A histidine sits in the β-sheet of our target, a DUF458 domain-containing protein from unclassified Caudoviricetes, with its polar ring directly beneath the helix of a 63-residue minibinder. Every structure and binding outcome here is computed, and none has been measured.

Target sequence: MLRTAVLEEVRAYLGTVSEESRVYIGCDSSRHKDRDGNWMANYTTAIVVHNIDENGLGHGCRVFCDTHKLQDYDQRHDRPAMRMMQEAYHAVEAYQQLEDELIMREVEVHLDVNADPKHGSNCAMSMTMGYVRGVTGRDVMIKPDAFAASYAADHAVRGKFRVLQ

Starting binder: MDRRFLRRFEIRDPDFGLTIRIEYDIENGTATVDINSDDGPIDDKLAVWLVFFVPSAIQELLE

Co-folded model of the target and the binder:
């Protein structure tokens, strides 16, 4: 679930933009060991608001992120079906917390699911997409591979984030 | 909010006409990213890219 302070910021911002503005919700995860040697997963939920005016012109994007730690009982290092489903749960919870503000707007839920046939995850992917669509009633999209390489801003932002470490 | 844990950046990307403002709270693991265009309207492709990119970038900062 999103922290109350993050929710209040998202709600406040949505009140400043037109109802033509679109919202994109996703969640990603990574694993690490804590001080006691237990595997933990960080789940970062993102709310993207594309500010679109009443004439249909896009003026910018604002992204709100919130990270939660959960114990990870899955011993594998890849993205197993359990973490994929947990990412979907976080995205759905964020949607539900904001549903009153989103009712008049276009919303897409984006899942970080690799469609590579070698991963053998088609059943987990179908189940996860079905869950999200069933609960939210919104379009569910899979990460397009073509975006991974296309923005010079990606390189600049990652460089700056590494300096913060 | 404890300002020792806030980080603020502004990045200008002249090739794409973008100004990117980042505020990151290391203690809480929360972030706000504003992306504006100097050269005209921003389309949905950027928003779609951000929903995948920003969580991944935040995860790297937490590692």
């Amino acid at each position: 679930m999103l922290r109350t302070a993050v929710l209040e910021e998202v709600r406040a911002y949505l009140g400043t933009v037109s109802e033509e503005s679109r919202v994109y919700i996703g969640c990603d995860s990574s694993r690490h060991k804590d001080r006691d040697g237990n595997w933990m997963a960080n789940y970062t939920t993102a709310i993207v608001v594309h500010n679109i005016d009443e004439n249909g012109l896009g003026h910018g994007c604002r992204v709100f992120c919130d990270t939660h730690k959960l114990q990870d009982y899955d011993q594998r290092h890849d993205r197993p079906a359990m973490r994929m489903m947990q990412e979907a749960y976080h995205a759905v919870e964020a949607y539900q917390q904001l549903e009153d503000e989103l009712i008049m707007r276009e919303v897409e839920v984006h899942l970080d699911v690799n469609a590579d046939p070698k991963h053998g995850s088609n059943c987990a992917m179908s189940m996860t997409m079905g869950y999200v669509r069933g609960v939210t009633g919104r379009d569910v999209m899979i990460k397009p591979d073509a975006f991974a390489a296309s923005y010079a801003a990606d390189h600049a932002v990652r460089g700056k984030f590494r300096v913060l470490q | 909010m404890d300002r020792r844990f806030l980080r603020r950046f502004e990045i200008r990307d002249p090739d794409f006409g973008l100004t990117i403002r980042i505020e990151y709270d290391i203690e809480n693991g929360t972030a706000t990213v504003d992306i504006n265009s100097d050269d005209g309207p921003i389309d949905d492709k950027l928003a779609v890219w951000l929903v995948f990119f920003v969580p991944s970038a935040i995860q790297e900062l937490l590692e």

That histidine is H110. The binder's helix lies across it and neighbouring target residues such as Y24 and T44, while the binder's third strand pairs with the target strand running from C61 to T67. All mutations are in the binder, and each variant is made from the incumbent, the best design so far.

N28T is predicted to be unfavorable for binding. In a binder loop, the backbone of N28 hydrogen-bonds to target R3, whereas the threonine only grazes target R3 and T67. Binder W49 also loses its contact with target F147. Since the lost bond belongs to the backbone, any side-chain effect is probably indirect. The starting design stays.

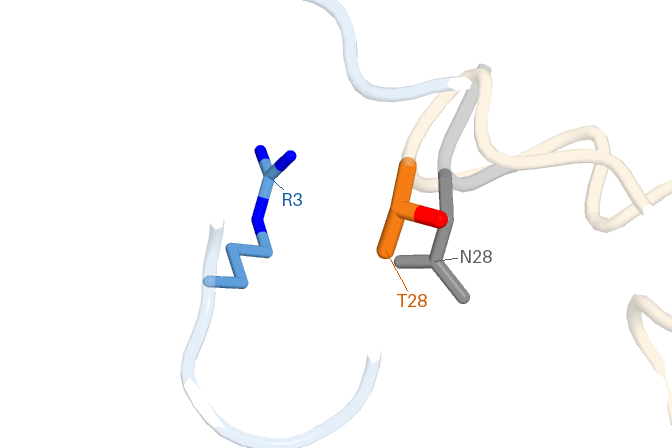
N28T beside target R3, with the old side chain gray, the new one orange and the target blue. Only one of the repeated predictions is pictured each time, with dashes for its possible hydrogen bonds; a bond that most other predictions lack is treated as absent in the text.

Once F16H, N28K and L61Y are made, the binder is expected to grip the target far more loosely than the incumbent does. Binder F16 had rested on target A152, the N28 backbone had bonded to target R3, and L61 in the helix had met target L164. The variant has no reliable modelled placement, so I cannot assign blame. It is dropped.

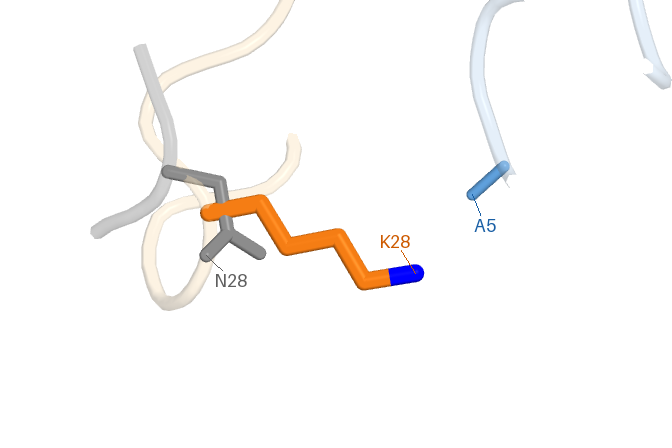
N28K, shown with target A5.

Here's my read on V33Q: probably a large loss in predicted affinity. V33, in the binder's third strand, both pairs its backbone with target V63 and packs against it. There is no trustworthy pose for the glutamine, but I infer that a long polar side chain is a poor substitute for a compact hydrophobic one that favors strands. The valine stays.

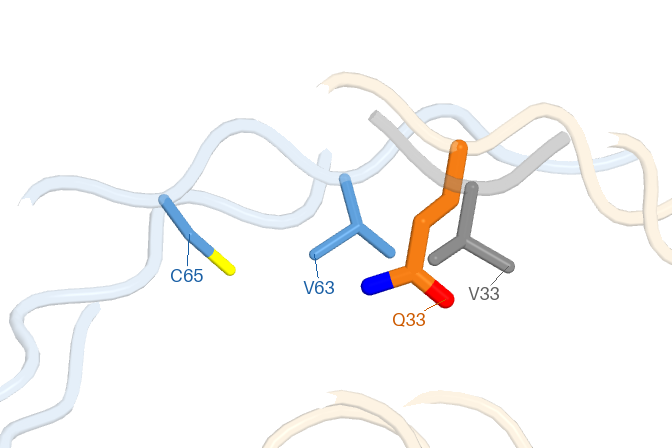
V33Q, shown with target V63 and C65.

With T32I, the binder appears in the model to bind more tightly. The threonine, also in the pairing strand, touched only target R62, while isoleucine reaches target E9 and F64 as well. It keeps the β-branching that suits a strand and adds hydrocarbon, which plausibly covers this patch better. This variant becomes the incumbent.

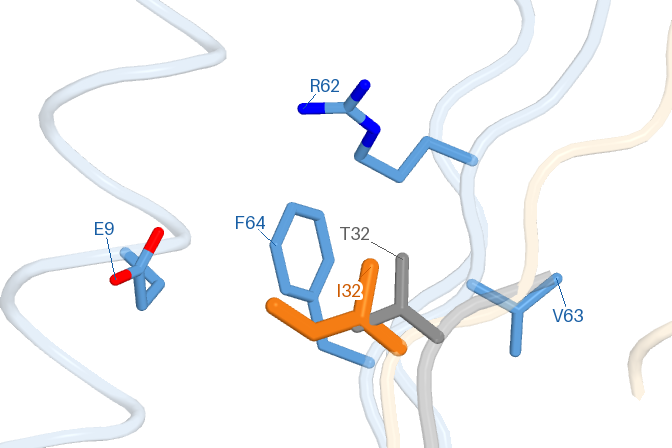
T32I among target E9, R62, V63 and F64.

Together, D13Y, I32T and P55N are predicted to be strongly unfavorable. Binder D13 had hydrogen-bonded to target H155, I32 had supplied the packing just gained, and P55 in the helix had sat on target T44 and A46. Reverting position 32 presumably costs something, but without a dependable pose the contacts cannot explain the rest. The incumbent holds.

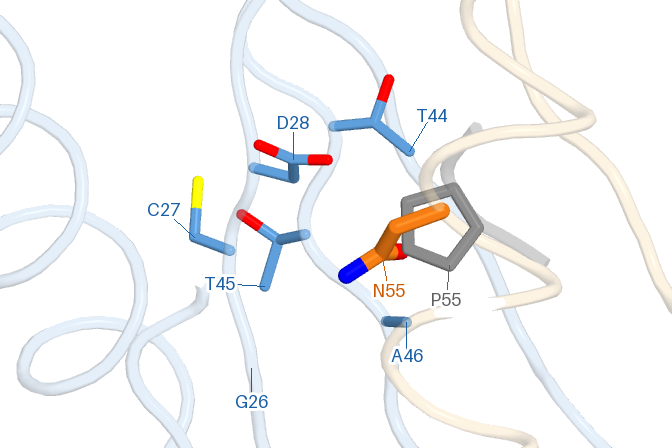
P55N, shown with target G26, C27, D28, T44, T45 and A46.

Once R7V and F16Y are made, the binder is expected to hold the target more loosely. Position 7, in its first strand, has no steady contact before or after. In the incumbent, loop residue F16 lies against target Y151 and H155, but tyrosine merely brushes Y151. That lost packing may be the cause, though R7V could act through the binder's own fold. Neither is kept.

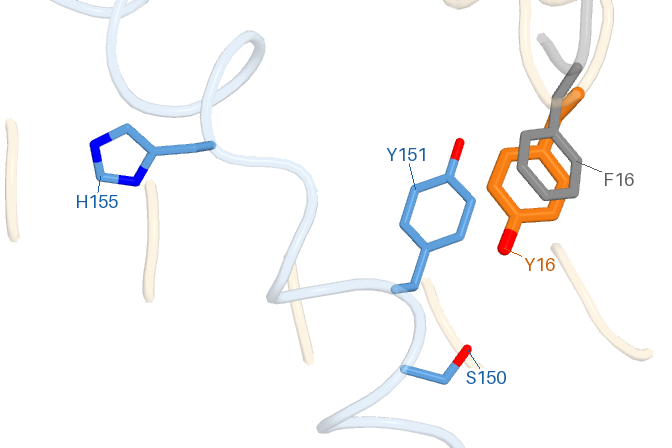
F16Y near target S150, Y151 and H155.

My read on V33L, V51Y and F52Y is probably a large drop in computed affinity. The leucine preserves the strand pairing, so I look to the helix. Binder V51 had nestled among target Y24, I25, V48 and H110, and its replacement retains only V48. At position 52, the ring leaves target H110, D112, K143 and P144 for F147. A tyrosine may be too large for position 51 and displace its neighbour, but nothing isolates that. The variant is discarded.

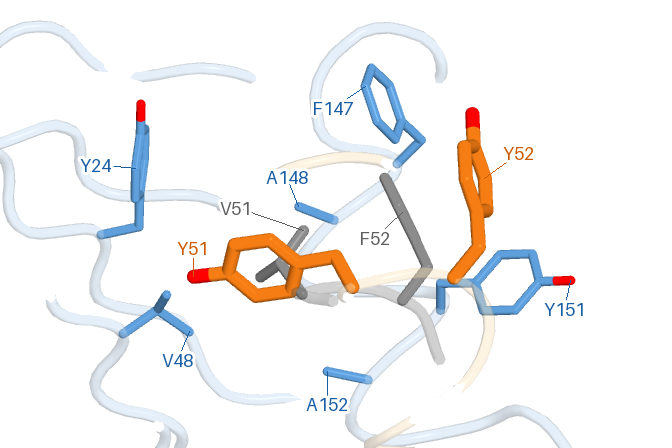
V51Y and F52Y, with the old binder laid onto the new pose, near target Y24, V48, F147, A148, Y151 and A152.

With N28T, now on the T32I background, the modelled binder appears to bind about as tightly as the incumbent. This time the backbone bond to target R3 survives, although binder L50 loses touch with target V63. Threonine is evidently compatible with that bond, but has offered no gain in either setting. N28 stays.

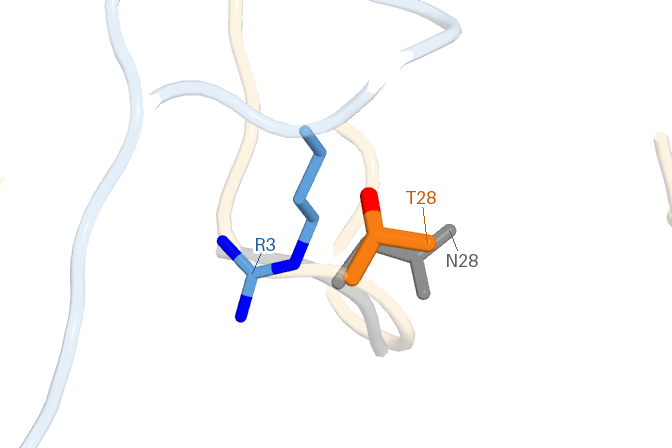
N28T beside target R3.

P55R is predicted to be unfavorable for binding. The arginine forms a salt bridge with target D28 and packs against target G26 and A46, but gives up the proline's contact with T44. Farther off, binder F9 and I11 come away from target F161 and K160, and binder D44 loses its hydrogen bond to target Y24. I suspect that fitting so long a side chain under the helix costs more than the salt bridge returns. Proline stays.

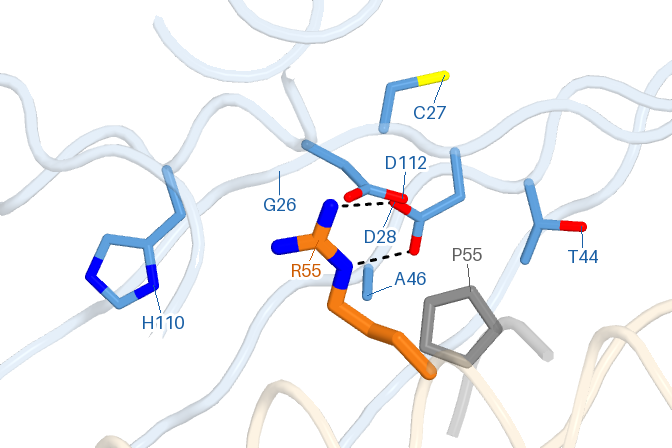
P55R among target G26, C27, D28, T44, A46, H110 and D112.

Once F52Y and E60R are made, the binder is expected to grip more tightly than the incumbent does. Y52 keeps the phenylalanine's packing, adds target F147, and hydrogen-bonds to target H110 and the backbone of I142 and K143. A hydroxyl makes sense in such a partly polar pocket. Further along the helix, E60 had hardly touched target R158, and R60 now sits near the like charges of target R158 and R162. The tyrosine looks the likelier contributor, though it is never tested alone. Both are carried forward.

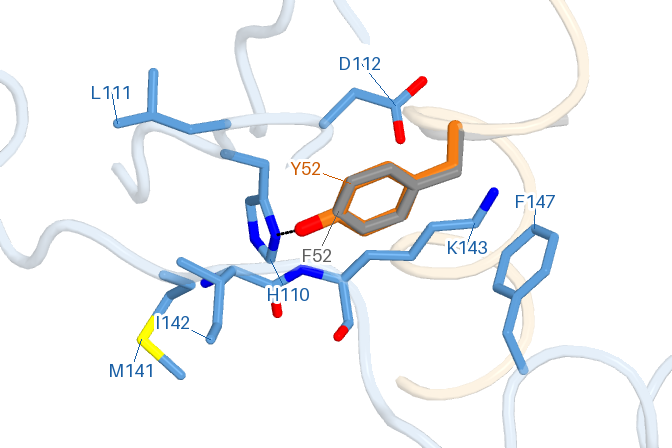
F52Y among target H110, L111, D112, M141, I142, K143 and F147.

Here's my read on D13T and W49A: probably no real difference in predicted affinity. Binder position 13 loses its contact with target A156. In the helix, W49 had covered target F147, S150, A153 and D154, while alanine reaches only F147. The lost contacts do not explain a tie, unless the tryptophan contributes less than its size suggests. The incumbent is retained.

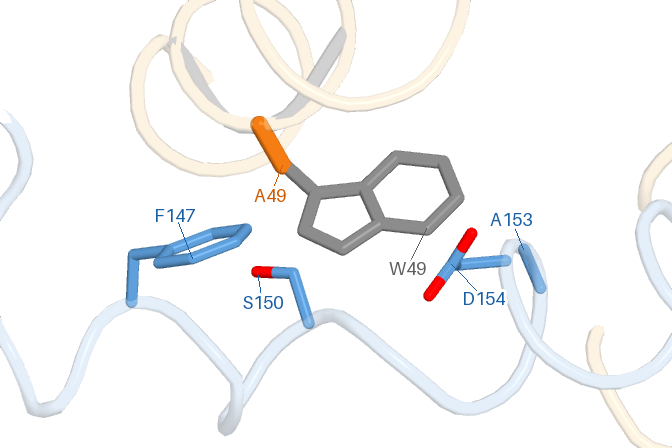
W49A near target F147, S150, A153 and D154.

With I11Y, A47Y and Q59T, the binder appears in the model to bind far less tightly, and its pose shifts. In the first strand, position 11 loses target K160. A47 had fitted against target Y24 and H50, but the tyrosine lands by target P144, D145 and F147. Q59 had hydrogen-bonded to target T44 and the backbone of D28 and N42, whereas threonine ends up at target A153 and D154. Extra bulk at 47 and shorter reach at 59 could each unseat the helix. None is kept.

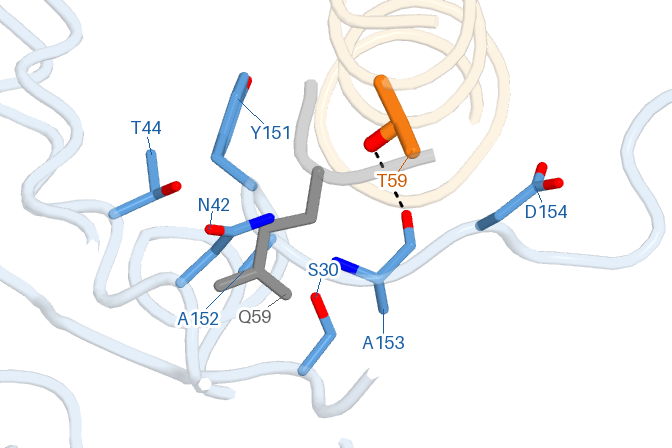
Q59T, shown with target S30, N42, T44, Y151, A152, A153 and D154.

The combination of I11V, I42P and Y52H is predicted to be strongly unfavorable. Proline has no amide hydrogen, which fits the loss of the binder loop's backbone bond to target G58. H52 still bonds to target H110, but loses the tyrosine's bonds to the target backbone and much of its packing. Position 11 trades target K160 for V163. The damage may well be shared, and the incumbent stands.

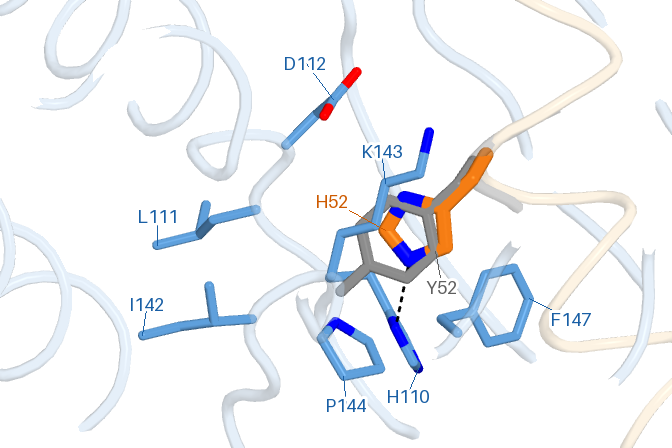
Y52H among target H110, L111, D112, I142, K143, P144 and F147.

Once Y24F and Q59N are made, the binder is expected to grip about as tightly as the incumbent does. Its position 24, in the second strand, makes no lasting target contact either way. N59 keeps hydrogen bonds to target D28 and T44, though not to the N42 backbone, and binder E63 gains one to target S30. The shorter amide seems able to do much the same job, but neither mutation is adopted.

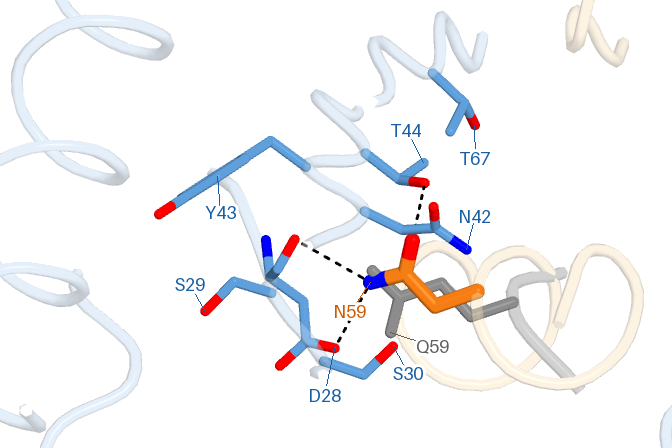
Q59N among target D28, S29, S30, N42, Y43, T44 and T67.

My read on I35V, W49A and S56K is probably a gain in computed affinity. V35 preserves the backbone pairing with target C61, and A49 lies against target F147, A148 and Y151. Where S56 only skimmed target D28, lysine reaches from the helix to form a salt bridge, and packs against target A152 and A156. Binder R8 and E10 also gain backbone pairing with target L164 and R162. Since W49A was part of an earlier tie, I suspect the lysine, though no variant isolates it. All three enter the incumbent.

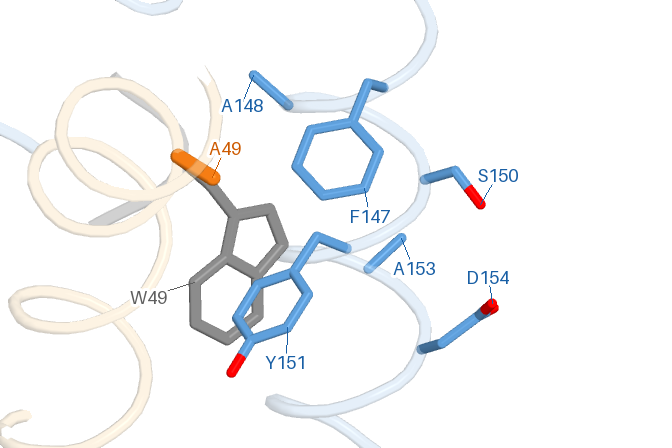
W49A near target F147, A148, S150, Y151, A153 and D154.

With D13S, P41I and Y52F, the modelled binder appears to bind less tightly. Serine loses the hydrogen bonds that D13 made to target Y151 and H155. In the binder loop, P41 had rested on target L57, which isoleucine only grazes. F52 stays in its pocket but has no hydroxyl to bond with target H110. Each loss could contribute, and none of these mutations is kept.

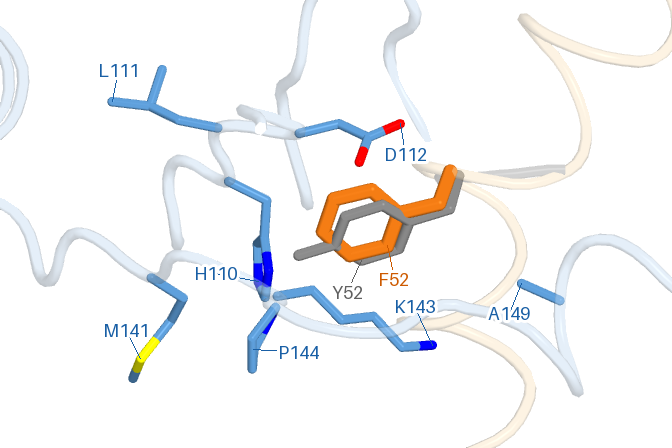
Y52F among target H110, L111, D112, M141, K143, P144 and A149.

The best design overall carries T32I, I35V, W49A, F52Y, S56K and E60R. It is predicted to bind far better than the start, with a confidently modelled interface.

Final binder: MDRRFLRRFEIRDPDFGLTIRIEYDIENGTAIVDVNSDDGPIDDKLAVALVYFVPKAIQRLLE

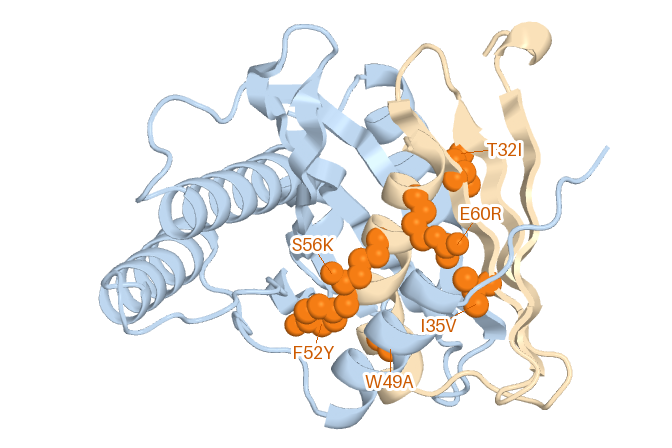
The whole final complex, with the target pale blue, the binder pale orange and the side chains that differ from the start as orange spheres.

Against this target, the predictions favor a binder that extends the sheet and lays a closely fitting helix across its face. Binder positions 29 to 35 supply the main backbone pairing, with β-branched hydrophobic side chains preferred at 32 and 33, the preferences best supported by single mutations. The loop backbone at 42 bonds to target H50 and G58, and the first strand pairs with the target's tail at R162 and L164.

Along the helix, the predictions favor compact residues at 47, 51 and 55, a tyrosine at 52 that can both pack and bond with target H110, a lysine at 56 facing target D28, and an amide at 59. Alanine suffices at 49, and R60 ends up bonding to the backbone of target A156 and G159. Most of these preferences are inferred from combined mutations. The variants that fare worse suggest avoiding glutamine at 33, proline at 42, bulk beneath the helix, and replacement of binder F16. They also suggest that a charge partner needs room: a salt bridge to target D28 accompanies a predicted gain when made from position 56, and a predicted loss when made from 55.